The target is a head-tail adaptor protein from Erythrobacteraceae.

Target sequence: MDGAAARDRKIVFRSNEPTESPTGEMVPDPGEPFATAMASVNYGKASERRQAGADSAEATATARVLSTEKTRAINADHIAELDEATWNVAGNVPWGRRHRDITLVRRA

Starting nanobody, numbered sequentially along the chain: EVQLVESGGGVVQPGGSLRLSCVASRITSSLLRMAWYRQTPGNQRDWLATISHSGTAKYADSVKGRFTVSRDNAKNTVYLQMNSLRPEDTALYYCRDFVRDYWGQGTLVTVSS

The predicted pose of the binder on its target:
Amino acid sequence: MDGAAARDRKIVFRSNEPTESPTGEMVPDPGEPFATAMASVNYGKASERRQAGADSAEATATARVLSTEKTRAINADHIAELDEATWNVAGNVPWGRRHRDITLVRRA
Amino acid sequence: EVQLVESGGGVVQPGGSLRLSCVASRITSSLLRMAWYRQTPGNQRDWLATISHSGTAKYADSVKGRFTVSRDNAKNTVYLQMNSLRPEDTALYYCRDFVRDYWGQGTLVTVSS
């Protein structure tokens, strides 16, 4: 079926348990990769509006990956490395029988 | 887009207990990593506790053993149970969506000496 977008982007998922810095600020502390997948990525409208000069506090993306034991375990405690940027996971829902749609957010 | 509302603040005596709630609305997915902070006049907000989506908690040393953070994802709610309260715990308490960096309006806790 020709309706599926190509999964041509590598995405890597890690745990991210924030830790307190010596000055008392909470900072990210990424763990080891636990899942790597190829994804079809669709960037949200906020990212496109930044290109057009509109301000936005949040960029979004959806990464569609194959459904596996590891990708089904992805949740909002995790981060993703995608396109040389770090994203926070905001959701993980089924898409069809064999895929997951992983929602990603980051500060713009 | 996410809206956070804290409640449960009030006046208590030293040694007393309070349970704060933070209800999130306009959530399109699971409630994400959440945190509790407090602020006294003239100071920056101090981090108190963080709770992950799966329920794993971390605490600042100043409250460890006295405060417990928990969550009910079905209700999009995070709680802060505060025990053995002291006058220095008097502050405006905020919840924060740590991921989206949204803050609630705060709920005032006063511990009378």

All structures and binding outcomes here are computed predictions, not experimental measurements.

## Round 1: Positions 33 and 102

Is Arg33→Lys/Tyr102→Leu in the nanobody likely to strengthen binding?

Result: No, it is predicted to weaken it, so the starting design remains the incumbent, the best so far. Arg33 in CDR1 hydrogen-bonds to the target's Asn16 backbone and rests against Pro18, while Tyr102 in CDR3 only grazes target Glu58. The variant has no reliable pose. Lysine keeps the charge but may lack arginine's reach, though either edit could be responsible.

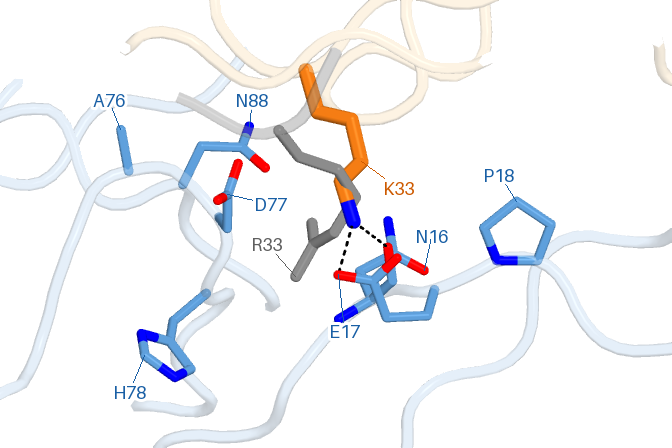
Arg33→Lys near target Asn16, Glu17, Pro18 and Asp77, with the old side chain gray, the new one orange and the target's residues blue. Only one of the repeated predictions is pictured each time, with dashes for its possible hydrogen bonds; the text goes by what most predictions agree on, which may be fewer bonds.

## Round 2: Positions 32, 53 and 58

Which direction does affinity move with Leu32→Trp/His53→Val/Lys58→Tyr?

Result: Downward, by prediction. Leu32 in CDR1 touches target Ala76 and Ala90. In CDR2, His53 meets target Ala76 and bonds through its backbone to Asp77, while Lys58 hydrogen-bonds to the target's Pro18 backbone. The variant cannot be placed with confidence, so which loss matters is unclear.

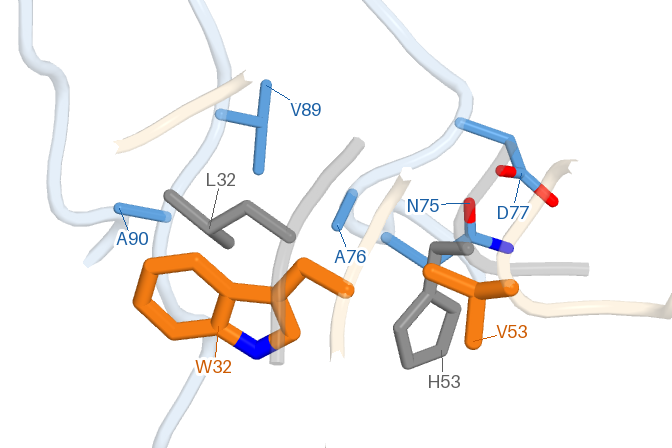
His53→Val and Leu32→Trp beside target Ala76, Asp77 and Ala90.

## Round 3: Position 52

Does Ser52→Arg hold the target more firmly than the incumbent does?

Result: No, less firmly in the model. Ser52 in CDR2 lies against target Asp77. Arginine might seem a natural partner for that acid, but no convincing pose emerges, perhaps because the site has little room.

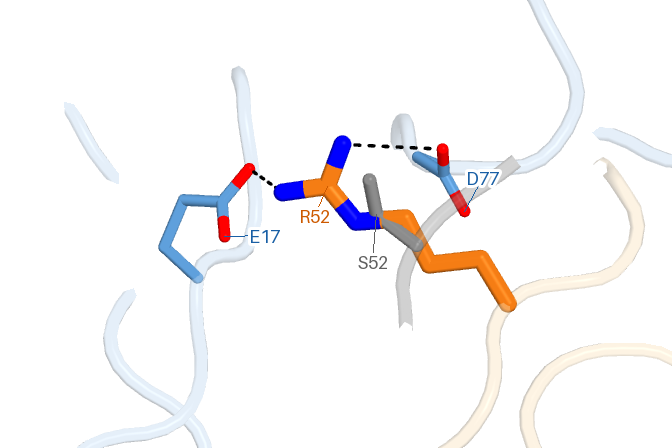
Ser52→Arg with target Glu17 and Asp77.

## Round 4: Positions 54 and 100

Would Ser54→Phe/Arg100→Asn be a step backward for this binder?

Result: Yes, predicted binding worsens. Ser54 in CDR2 hydrogen-bonds to target Asp77, and Arg100 in CDR3 forms a salt bridge with target Glu58. The new pose is uncertain, but the edits remove a hydroxyl and a positive charge that suit those acids, and phenylalanine may crowd the site.

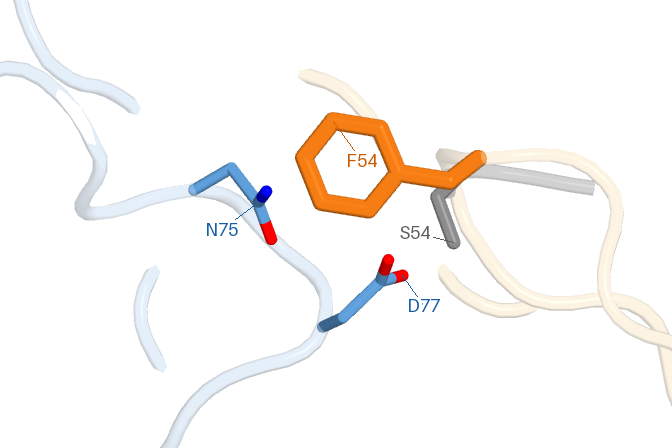
Ser54→Phe near target Asn75 and Asp77, with the variant laid onto the earlier design's pose.

## Round 5: Positions 32, 53 and 100

Would you expect Leu32→Tyr/His53→Asp/Arg100→Ser to help the binder engage?

Result: No, it is expected to hinder engagement. Serine cannot keep Arg100's salt bridge to target Glu58, and aspartate at 53 may be repelled by target Asp77. Without a dependable pose, these effects and that of the larger residue at 32 remain guesses.

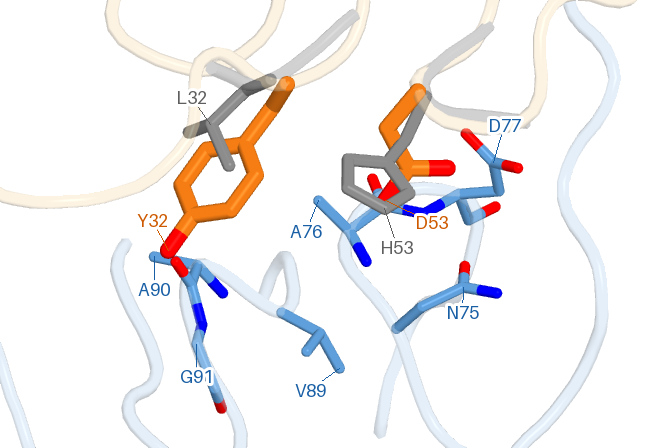
Leu32→Tyr and His53→Asp laid onto the earlier design's pose, near target Ala76, Asp77 and Ala90.

## Round 6: Positions 32, 33 and 58

Would one expect the Leu32→Tyr/Arg33→Gln/Lys58→His variant to bind less well than the incumbent?

Result: Yes, weaker binding is predicted. Arg33 and Lys58 donate hydrogen bonds to the target's backbone at Asn16 and Pro18, and their shorter replacements may not reach. The complex is too uncertain to confirm this or reveal tyrosine's part.

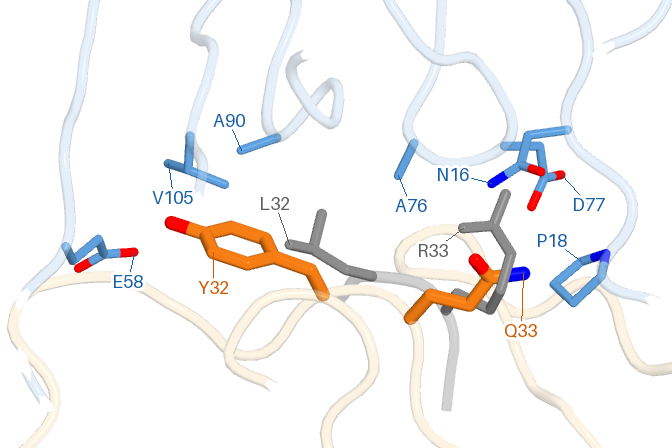
Arg33→Gln and Leu32→Tyr with target Asn16, Pro18, Ala76 and Ala90.

## Round 7: Positions 30, 54 and 102

Is Ser30→Thr/Ser54→Gly/Tyr102→Ile likely to strengthen binding?

Result: No, the prediction is roughly neutral, and the starting design stays. Position 30 in CDR1 loses its faint touch on target Ala90, Gly54 gives up the hydrogen bonds to target Asp77, and position 102 now skims target Arg107 instead of Glu58. As the pose shifts, Phe98 gains contact with target Val27 and Arg100's backbone bonds to target Arg107, possibly offsetting the losses.

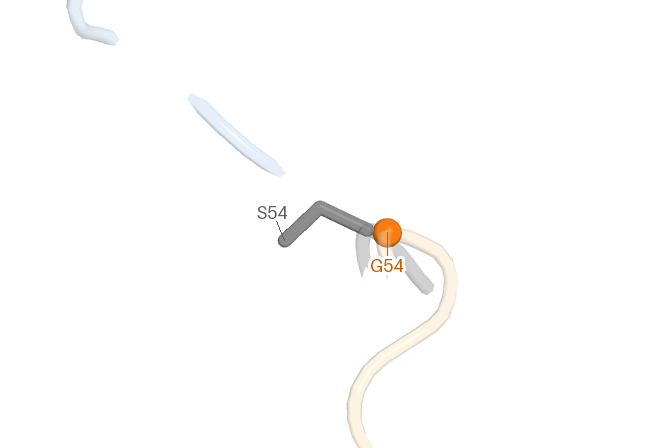
Ser54→Gly, with the old binder laid onto the new pose and no target residue close enough to draw.

## Round 8: Position 98

Which way does affinity move with Phe98→Leu?

Result: Upward, by prediction, making this the new incumbent. Phe98 in CDR3 lies against target Pro18 and Met26, whereas leucine keeps only Met26. The binder shifts, and its framework Trp47 leaves Met26. A smaller hydrophobic side chain may fit the methionine more comfortably, but the contacts alone do not explain the gain.

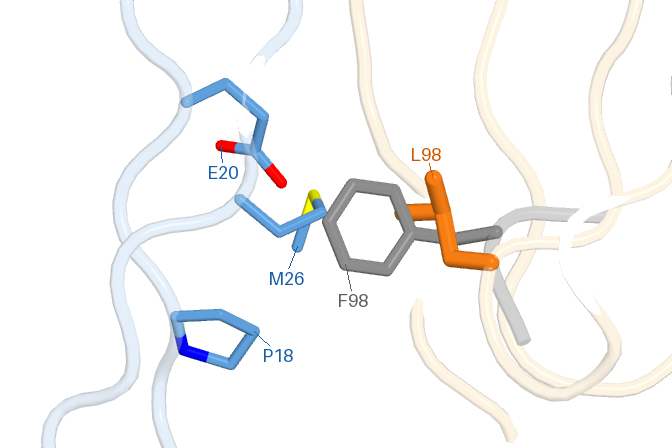
Phe98→Leu beside target Pro18, Glu20 and Met26.

## Round 9: Positions 32 and 53

Does Leu32→Lys/His53→Lys leave the target more firmly bound?

Result: No, far less firmly in the model. In the incumbent, Leu32 contacts target Ala90, and His53 sits against target Asn75 and Ala76. No trustworthy pose emerges with the lysines, whose charges may be costly to bury against this alanine-rich surface.

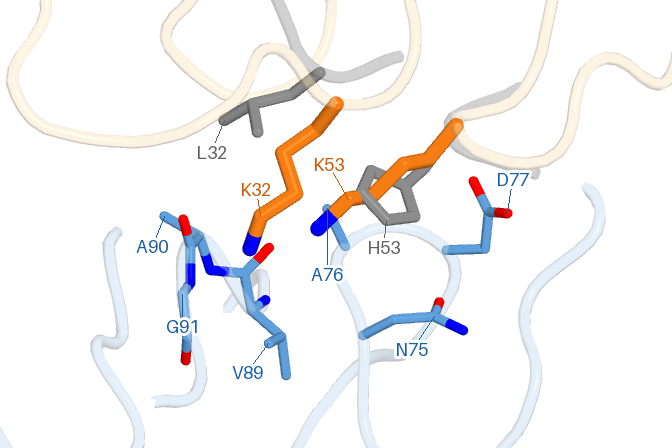
Leu32→Lys and His53→Lys laid onto the earlier design's pose, near target Asn75, Ala76, Asp77 and Ala90.

## Round 10: Positions 32 and 53 again

Would Leu32→Phe/His53→Ser be a step backward?

Result: Yes, predicted binding worsens sharply. Phenylalanine keeps position 32 hydrophobic, but serine is probably too small to cover target Asn75 and Ala76 as histidine's ring does. The pose is unresolved, and this round cannot separate the edits.

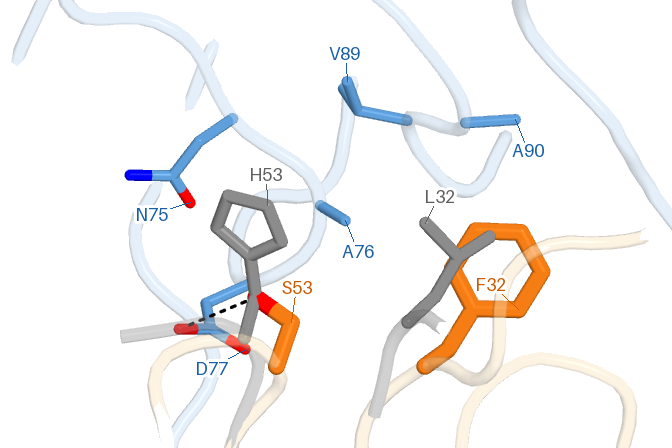
Leu32→Phe and His53→Ser with target Asn75, Ala76, Val89 and Ala90.

## Round 11: Back to position 98

Would you expect Leu98→Asn to help engagement?

Result: No, it is expected to hinder it badly. Asparagine is close to leucine in size but polar, and the variant has no credible placement. This lone edit suggests that target Met26 needs a hydrophobic partner.

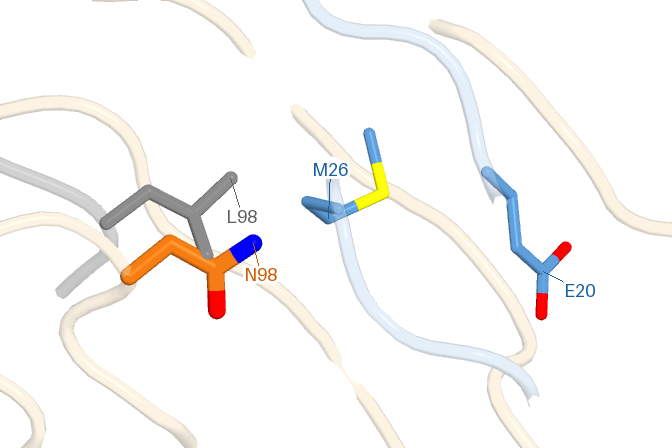
Leu98→Asn next to target Glu20 and Met26.

## Round 12: Positions 52 and 101

Is the Ser52→Val/Asp101→Thr variant expected to bind less well than the incumbent?

Result: Yes, much weaker binding is predicted. Ser52 now only brushes target Asp77, while Asp101 in CDR3 rests against target Arg107. Losing a negative charge beside that arginine could hurt, as could a branched side chain at 52, but no clear pose settles the matter.

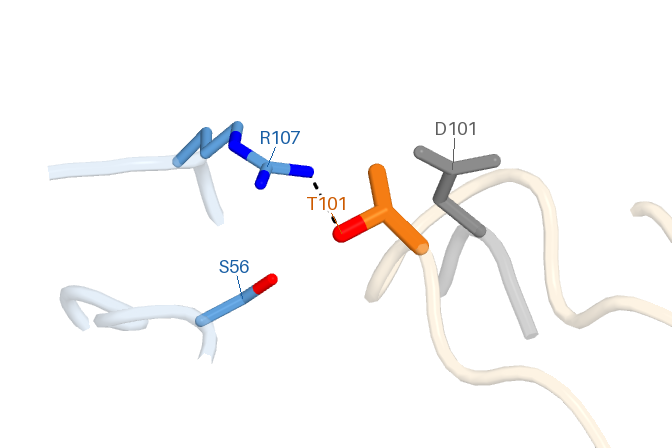
Asp101→Thr with target Ser56 and Arg107.

## Round 13: Positions 53, 54 and 101

Is His53→Met/Ser54→Arg/Asp101→Gln likely to strengthen binding?

Result: No, it is predicted to weaken it greatly. The edits remove the ring against target Asn75 and Ala76, the hydroxyl bonded to Asp77 and the charge beside Arg107. The resulting arrangement is uncertain, and any of these could contribute.

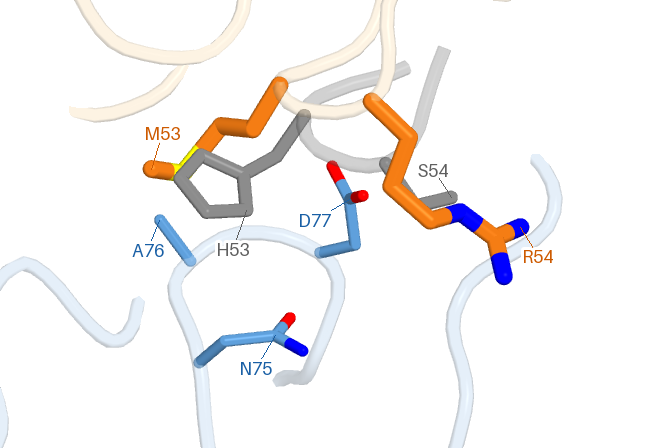
His53→Met and Ser54→Arg near target Asn75, Ala76 and Asp77.

## Round 14: Positions 99 and 100

Which direction does affinity move with Val99→Thr/Arg100→Phe?

Result: Upward in the prediction, and both CDR3 edits join Leu98 in the incumbent. Arg100 has by now lost its salt bridge and merely grazes target Glu58 and Ala90. Phenylalanine instead lies against target Glu58, Val105, Arg106 and Arg107, while Thr99 keeps valine's contact with target Asn88. Binder Arg33 and Ser52 also gain hydrogen bonds to target Asp77. The ring's broader packing plausibly helps, though neither edit is tested alone.

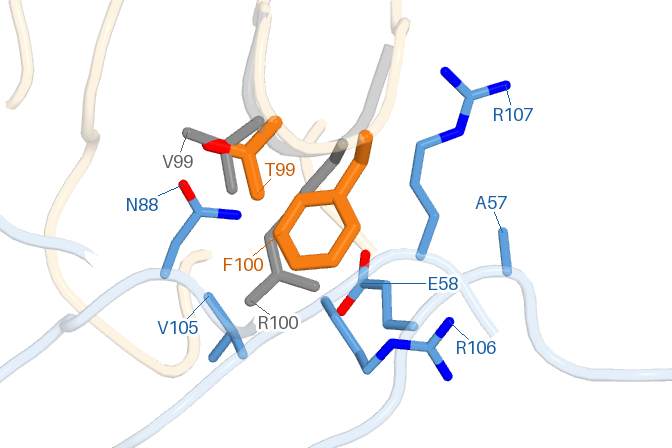
Arg100→Phe and Val99→Thr near target Glu58, Asn88, Val105 and Arg107, with the old binder laid onto the new pose.

## Round 15: Position 99

Does Thr99→Ala hold the target more firmly than the incumbent does?

Result: No, less firmly in the model, so Thr99 stays. Alanine scarcely reaches target Asn88, and Leu32 loses target Ala90. Framework Tyr37 and Trp47 trade target Gly24 and Glu20 for Met26, while Phe100's backbone gains a bond to target Arg107. Position 99 seems to need enough bulk to meet Asn88.

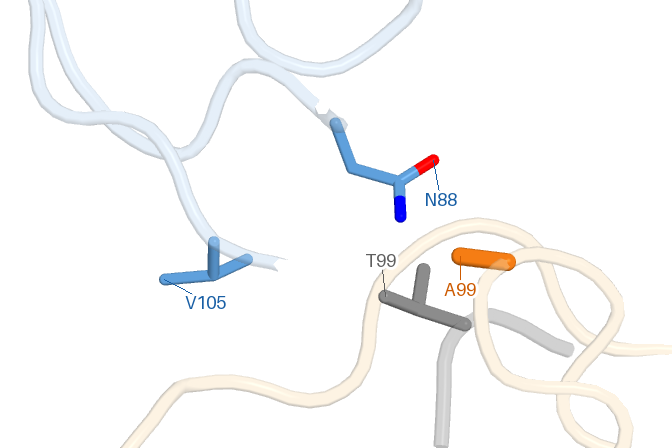
Thr99→Ala beside target Asn88 and Val105.

## Round 16: Positions 32, 50 and 100

Would Leu32→Phe/Thr50→Lys/Phe100→Leu be a step backward?

Result: No, it is a predicted step forward, and all three edits are kept. Where Leu32 meets only target Ala90, Phe32 spreads across Ala76, Asn88, Val89, Ala90 and Val105, a largely nonpolar patch suited to a ring. Leu100 gives up phenylalanine's packing but bonds through its backbone to target Arg107. Position 50 in CDR2 makes no lasting contact before or after.

The pose shifts: Ser30 gains hydrogen bonds to target Ala90, and Arg33 trades its bond to the target's Asp77 backbone for a salt bridge with Glu17. Tyr37 and Trp47 release target Gly24 and Glu20. Phe32 is a tempting explanation, but it is never isolated, and round 10 shows that its setting matters.

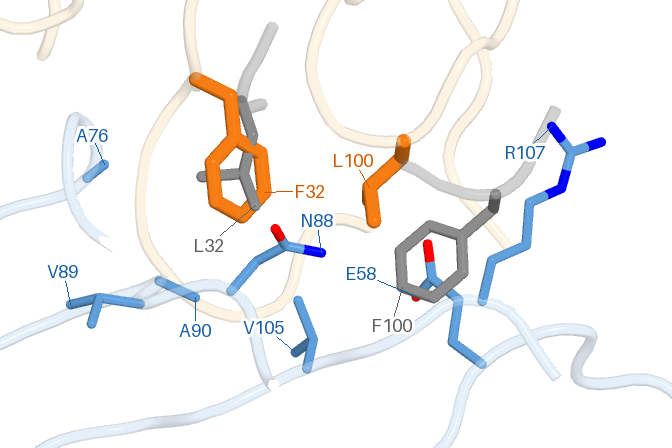
Leu32→Phe and Phe100→Leu with target Ala76, Asn88, Val89, Ala90, Val105 and Arg107.

## What this target wants

The best design comes from round 16 and carries Leu32→Phe/Thr50→Lys/Phe98→Leu/Val99→Thr/Arg100→Leu. It is predicted to bind far better than the start, with moderate confidence in the modelled interface.

Final sequence: EVQLVESGGGVVQPGGSLRLSCVASRITSSLFRMAWYRQTPGNQRDWLAKISHSGTAKYADSVKGRFTVSRDNAKNTVYLQMNSLRPEDTALYYCRDLTLDYWGQGTLVTVSS

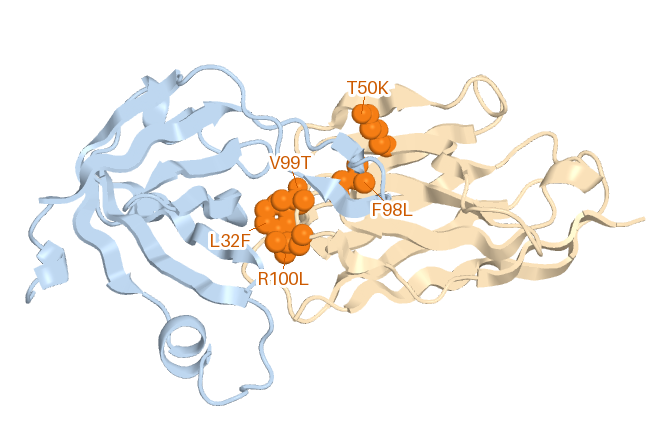
The final complex, with the target pale blue, the binder pale orange and side chains that differ from the start as orange spheres.

The predictions favor hydrophobic binder side chains against the target's nonpolar spots. The clearest case is leucine at 98 against Met26, ahead of both phenylalanine and asparagine. Threonine at 99 suits target Asn88 better than alanine does. Phenylalanine at 32 on the target's Ala90 patch, and phenylalanine or leucine at 100 near its Arg107, are supported only in combination with other edits, as is Lys50.

Every improved design also keeps Arg33 by target Asn16 to Pro18, His53 and Ser54 by target Asn75 to Asp77, and Asp101 by target Arg107. Replacing Arg33, His53 or Asp101 always accompanies weaker predicted binding, though none is changed alone. The predictions argue against arginine at 52 and, less directly, against bulky residues at 54, where glycine is tolerated in one combination. They also disfavor paired lysines at 32 and 53: a nearby acid on the target is not reason enough to add positive charge.